# Shaping a minibinder for a Mutator family transposase

The target is a Mutator family transposase from the Terrabacteria group, possibly a single domain: MAFVIAIGVTDTGEREVLGFDIGTSEDGEFWTEFLRGLKERGLRGVRLVISDAHLGLRQAISEVLTGAAWQRCKVHTLRNVLSQVPKKQQPMVAAIIRTIFAQPTQEAAREQLRRVVEELRSKFPKAMQILEAAEEDVLAFMALPGEHWRQICSTNPLERLNREMRRRMDVVGIFPNRESVLRLMGSILQEQHEEWMVSRRYFSLESMAKLKPDQTLLASASVLQK

The starting binder has 86 residues: MSELDRVLALALEEHRRGSSAEEVTELLLLALLVFLREVREARRRGGAGAAARELERNIALFRRYMSRMEIKSNPVVVIIPIIPYN

The two are predicted to dock like this:
Amino acid sequence: MAFVIAIGVTDTGEREVLGFDIGTSEDGEFWTEFLRGLKERGLRGVRLVISDAHLGLRQAISEVLTGAAWQRCKVHTLRNVLSQVPKKQQPMVAAIIRTIFAQPTQEAAREQLRRVVEELRSKFPKAMQILEAAEEDVLAFMALPGEHWRQICSTNPLERLNREMRRRMDVVGIFPNRESVLRLMGSILQEQHEEWMVSRRYFSLESMAKLKPDQTLLASASVLQK
Amino acid sequence: MSELDRVLALALEEHRRGSSAEEVTELLLLALLVFLREVREARRRGGAGAAARELERNIALFRRYMSRMEIKSNPVVVIIPIIPYN
């Protein structure tokens, strides 16, 4: 089971939460219904979807968001490749892989990726199998104009929050009680507060003050301030 | 009316007012924290069965409110973070 958040990015770089759901199934039916729900609410013109590699999601994107390319997360892809490389050699392999994303065009990046795979296949066969399988999906963003590449690949505060929530949820595994969950999430929110106040105003305590009075909710907001 | 219901209602109200994507996003992420808290509370009161029922109720509530929030921005890129829930 997984929490799913869809974040939209406009051609001017504006970001918004499009949807949220919890997957009770790993099959394509959940993903199809999720994406169709976004379309029913007016989602259109999507050119690129960025996510972790998930077969059901990729199939649903192809069926529901026709014309949209799927982009494999570069950070996730690199982590998977390096997981098949001995720690001593990981910095070297990472540096070689970075040359792929430094190429000026998608075509040049494809050529560089294929060269990297050919050169390293004998030494790191499993790692190069992963990289080779990801060719189209990890380079899809380069089909968009180059001025957008940085915006698409930049660290998003919401993605940083989602990664931190994922890490903490995995470590805890099972939530032992309500207070522990709230304290964990409050800690994550407090760590993000200063960055968000300066850059993007996400999780602003002032925005939380707009909420209608509720004693439990006011207590939660007080915890977040500490 | 649950706290999740109240936070989602506020998010919908702010969306209909034309509030910024940042403001609506903050309310939706607060709704996620409230969602998790309510499921944990149900587990404490009535065990795994109560937690499962509360989870399904809160999913349905979230879906109902989200279905009423029209997407007007025409986003070119969609990012879908997936957070495992154990």

The site spans target strands and neighbouring helices and loops. The binder meets it with helices and a strand near its C-terminus. Everything said here about structures and binding comes from computational prediction, not measurement.

## The binder's strand

Problem: Binder Pro81 packs against target Ile5 and Ile7, with a backbone hydrogen bond to Ile5. What does Pro81 to Asn do?

Solution: Predicted binding is stronger, and this design becomes the running best. The backbone bond survives, the packing goes, and the binder shifts position. Asparagine has the backbone NH that proline lacks, which may suit strand pairing better.

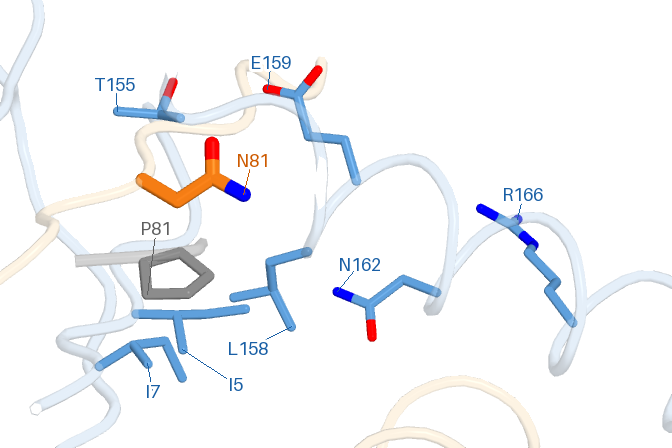
Pro81 to Asn near target Ile5, Ile7 and Leu158, with the old side chain gray, the new one orange and target residues blue. Each close-up shows one of several predicted models, with close polar atoms joined by dashes; only those that persist from model to model count as bonds in the text.

Problem: Binder Val77 pairs with target Val9 and touches Leu48, Ile50 and Phe203. How does Val77 to Tyr fare?

Solution: The modelled interaction gets stronger, so the swap is carried forward. Tyrosine gives up target Ile50 but adds packing against Val9, Leu144, His148 and Ile152, and hydrogen-bonds to His148. Its ring probably fills space valine cannot reach.

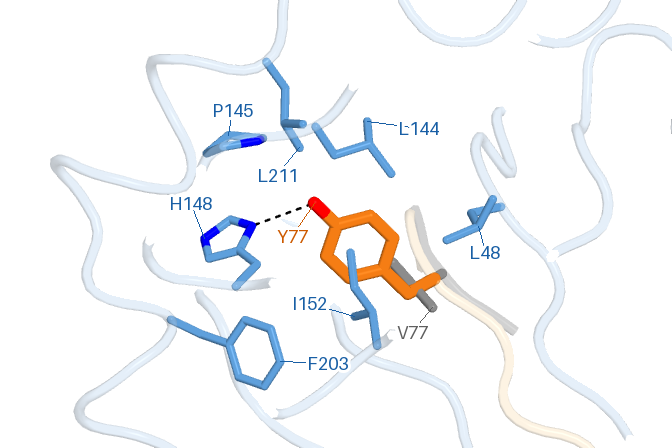
Val77 to Tyr beside target Leu48, Leu144, His148 and Ile152.

Problem: Binder Pro84 only grazes target Met1, Ala2 and Arg166. What follows from Pro84 to Glu?

Solution: Predicted binding hardly changes, and proline stays. Glutamate hydrogen-bonds to target Ser25, perhaps gaining little because water competes for such bonds.

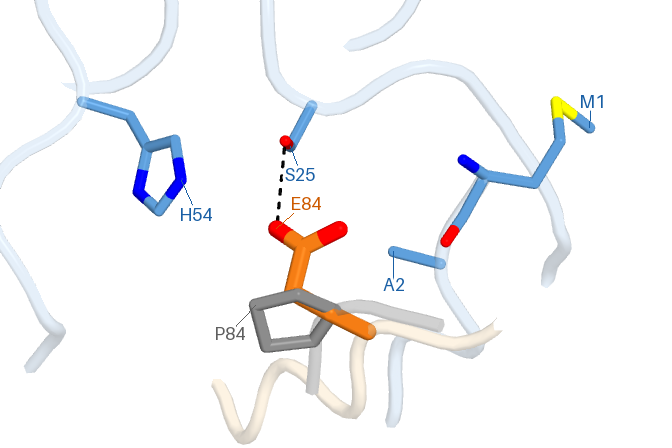
Pro84 to Glu near target Met1, Ala2 and Ser25.

## Helices 2 and 3

Problem: Binder Phe62, in helix 3, rests against target Phe20. What about Phe62 to Tyr?

Solution: The swap is predicted to weaken binding and is dropped. Tyrosine keeps the packing and hydrogen-bonds to the backbone of target Phe20, but binder Leu55 and Ile59 lose contacts with target Phe3 and Phe20, respectively. Accommodating the hydroxyl may disturb this hydrophobic cluster.

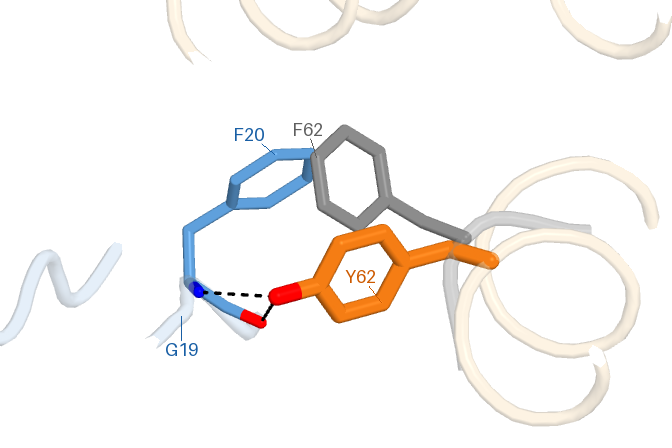
Phe62 to Tyr beside target Gly19 and Phe20.

Problem: Binder Leu33, in helix 2, touches target Met165, while binder Met66, in helix 3, meets target Arg41 through packing and a backbone hydrogen bond. What happens with Leu33 to Gln plus Met66 to Asn?

Solution: The design is superior by the score, and both swaps join the running best. Gln33 hydrogen-bonds to target Asn162 and lies against Met165, Arg166 and Met169. Asn66 packs on target Phe20 and hydrogen-bonds to its backbone and to Arg41. Amides plausibly suit these partly polar surroundings, though neither swap can be credited alone.

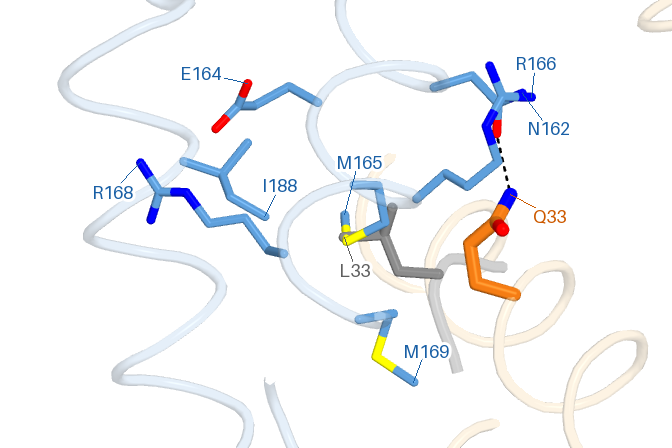
Leu33 to Gln among target Asn162, Met165, Arg166 and Met169.

Problem: Binder Leu30, in helix 2, sits against target Met165, Met169 and Phe175. Does Leu30 to Ile matter?

Solution: The modelled interaction is much the same, so leucine remains. Isoleucine touches the same partners, suggesting that this patch tolerates different branching.

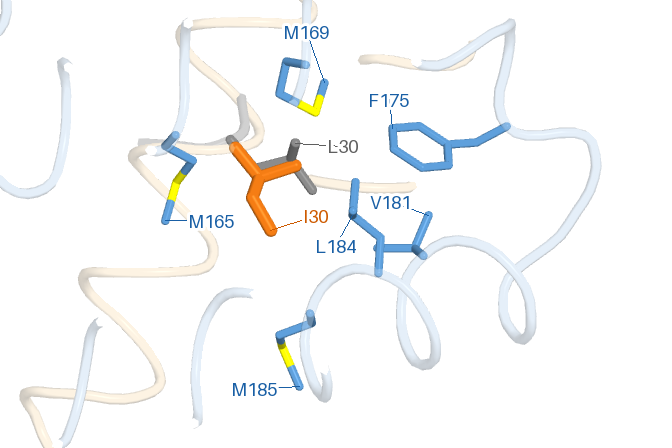
Leu30 to Ile facing target Met165, Met169 and Phe175.

Problem: Binder Leu27, in helix 2, contacts target Met185, and binder Ser67, in helix 3, brushes target Arg41. What comes of Leu27 to Val with Ser67 to Glu?

Solution: Predicted binding holds steady, and neither is kept. Valine still reaches target Met185, while glutamate remains marginal to Arg41, apparently too loosely placed to exploit its charge.

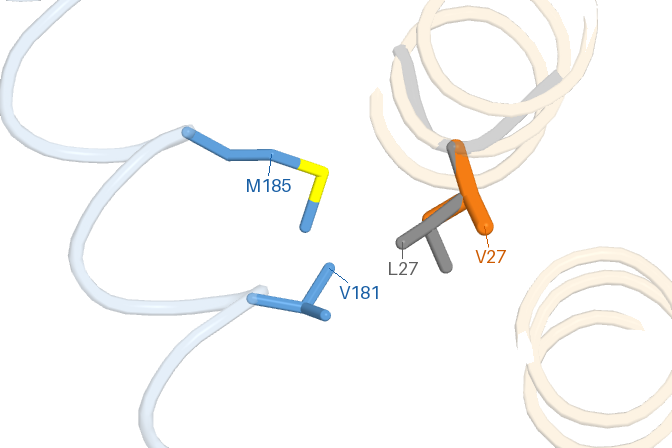
Leu27 to Val near target Val181 and Met185.

## Across the strand, loops and helix 2

Problem: Binder Val78, in the strand, pairs with target Leu48 and Ile50 and packs against Leu18, Leu43 and Val46. How does Val78 to Met compare?

Solution: The two are about level by the score, so valine stays. Methionine preserves the pairing and trades target Val46 for Ala6, Leu38 and Val49. Its extra reach may be offset by the cost of ordering a flexible side chain.

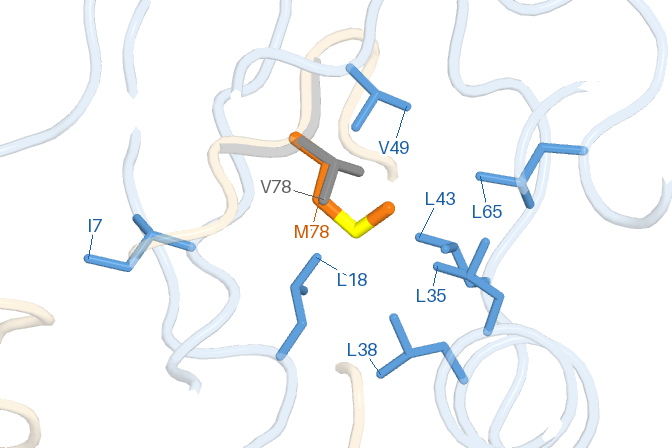
Val78 to Met among target Leu18, Leu38, Leu43 and Val49.

Problem: Binder Glu26, in helix 2, lies against target Leu161, Met185 and Leu189. Binder Tyr85, in the tail, touches target Met1, Ala2 and Ile22. What do Glu26 to Lys and Tyr85 to Arg do together?

Solution: Predicted binding is essentially unchanged, and the pair is set aside. Lysine retains target Leu161 and Leu189, while arginine keeps only Met1, adding a backbone hydrogen bond. Position 26 may rely on its carbon stem more than its charge, though the swaps could offset each other.

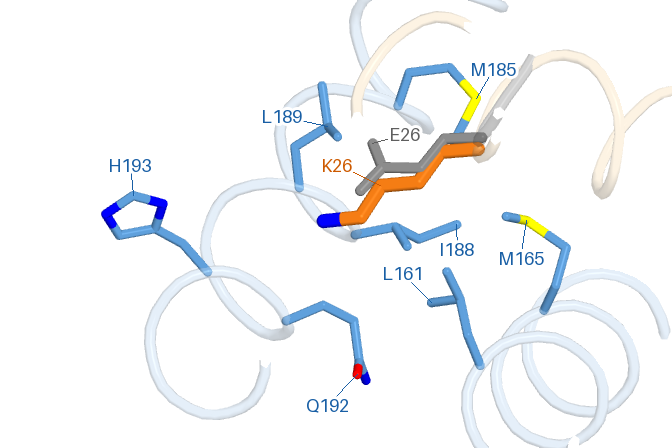
Glu26 to Lys near target Leu161, Met185 and Leu189.

Problem: Binder Ile83, in the strand, pairs with target Phe3 and packs against it and Leu158. What about Ile83 to Leu?

Solution: The modelled interaction neither gains nor loses appreciably, and isoleucine stays. Leucine exchanges target Leu158 for Glu159 and Asn162 but holds Phe3, probably the more important partner.

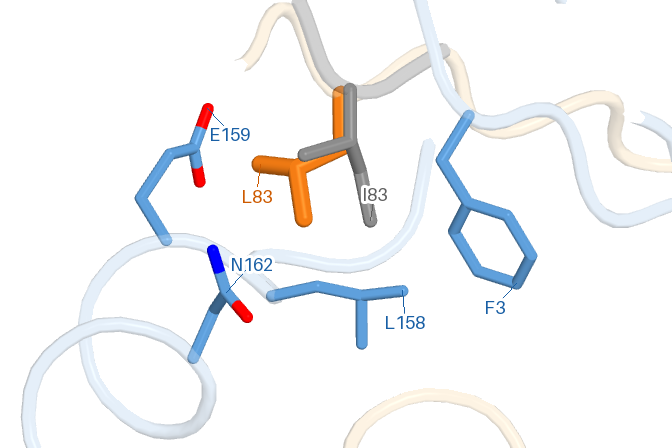
Ile83 to Leu near target Phe3, Leu158, Glu159 and Asn162.

Problem: Binder Leu30 still faces target Met165, Met169 and Phe175. What does Leu30 to Phe bring?

Solution: Predicted binding stays about the same, leaving the running best untouched. The ring also reaches target Val181 and Met185. As with isoleucine, hydrophobic character seems to be enough, whatever the shape.

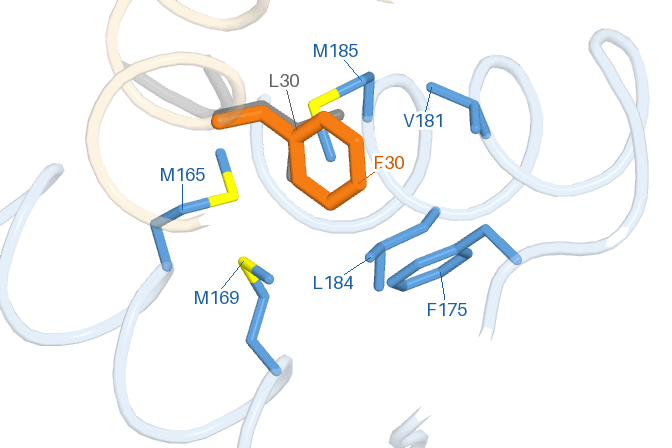
Leu30 to Phe among target Met165, Phe175, Val181 and Met185.

Problem: Binder Glu70, in a loop, makes only glancing contact with target Glu16. How does Glu70 to Asp fare?

Solution: The design is comparable by the score and is not kept. Aspartate is equally peripheral, so shortening the acid probably changes little.

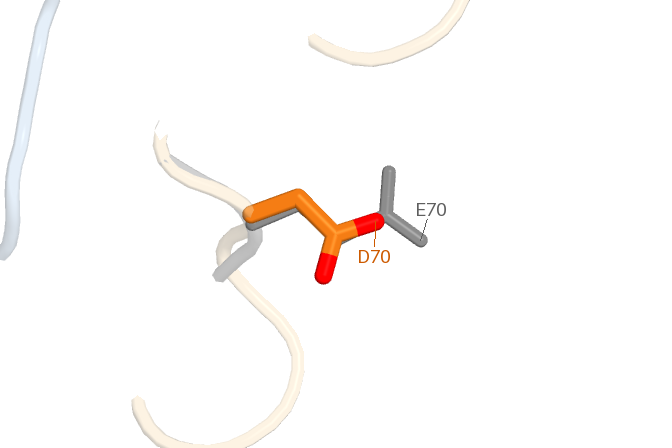
Glu70 to Asp, with no target residue close enough to draw.

Problem: Binder Val78 remains against target Leu18, Leu43 and Val46. What follows from Val78 to Ile?

Solution: Predicted binding is similar, and valine again stays. Isoleucine reproduces the packing and backbone bonds, suggesting that valine already supplies enough bulk.

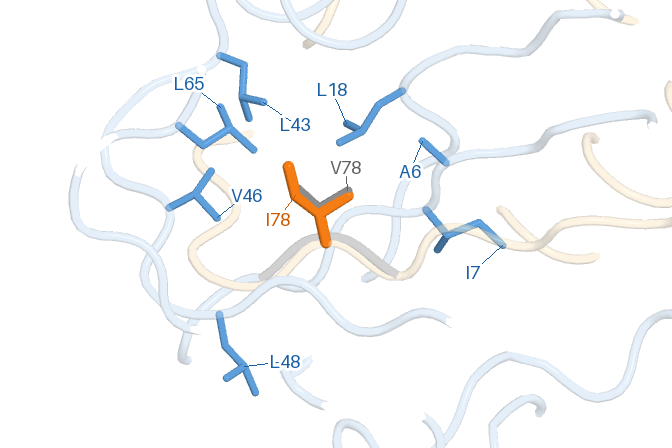
Val78 to Ile beside target Leu18, Leu43 and Val46.

Problem: Binder Val76, at the strand's start, forms backbone hydrogen bonds with target Val9, Arg47 and Leu48 and touches Thr10, Asp11 and Arg47. What does Val76 to Leu do?

Solution: The modelled interaction is about as strong as before, so the swap is not adopted. Leucine packs only against target Asp11 but keeps the backbone bonds, which likely matter most here.

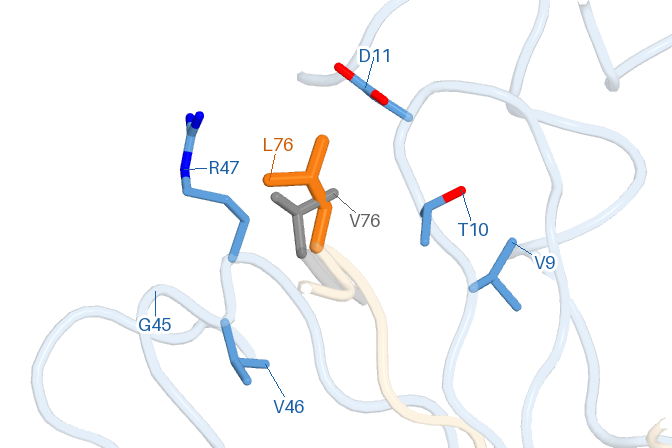
Val76 to Leu near target Val9, Thr10, Asp11 and Arg47.

Problem: Binder Leu28, in helix 2, packs against target Phe3 and Phe20. What happens with Leu28 to Gln?

Solution: Predicted binding is far weaker, and leucine is retained. Glutamine keeps target Phe20 but loses Phe3, and the binder moves. In helix 1, binder Leu8 leaves target Phe20, and binder Leu10 leaves target Arg178 and Val181. A polar amide against these rings probably unsettles a hydrophobic anchor.

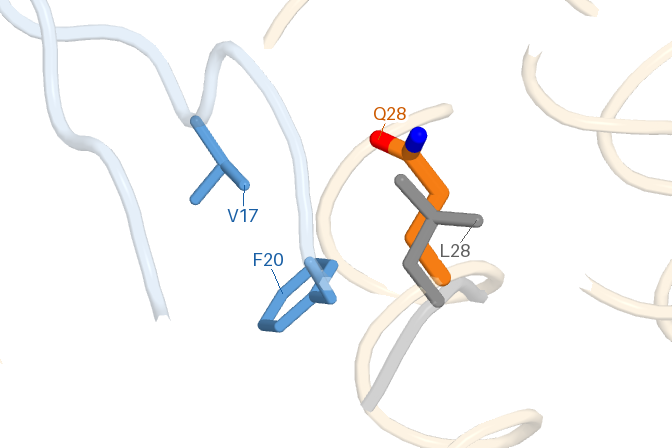
Leu28 to Gln near target Val17 and Phe20, with the old binder laid onto the new pose.

## The whole interface

The best design combines Pro81 to Asn, Val77 to Tyr, Leu33 to Gln and Met66 to Asn. It is far superior to the start by the score, and its interface is predicted with confidence.

Its sequence is: MSELDRVLALALEEHRRGSSAEEVTELLLLALQVFLREVREARRRGGAGAAARELERNIALFRRYNSRMEIKSNPVYVIINIIPYN

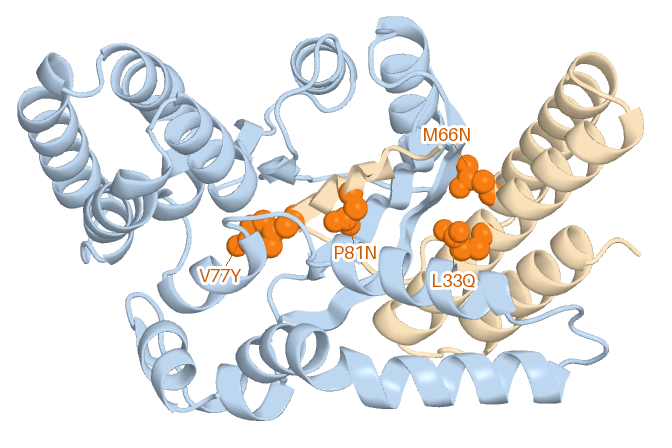
The final complex, with the target pale blue, the binder pale orange and side chains that differ from the start as orange spheres.

The predictions favor a binder strand, residues 76 to 83, paired with the target's strands. They favor tyrosine at binder 77, reaching target His148, and asparagine over proline at 81, where the final model shows hydrogen bonding to target Asn156. Amides at binder 33 and 66, tested only together, appear to suit target Asn162 and Arg41.

Against target Phe3 and Phe20, the models prefer nonpolar side chains: leucine at binder 28 and phenylalanine at 62. Binder positions 30, 76, 78 and 83 accept the hydrophobic alternatives tried, without predicted gain. The swaps to avoid, by these predictions, add polarity beside target Phe20 at those two nonpolar positions: tyrosine at 62 and, above all, glutamine at 28.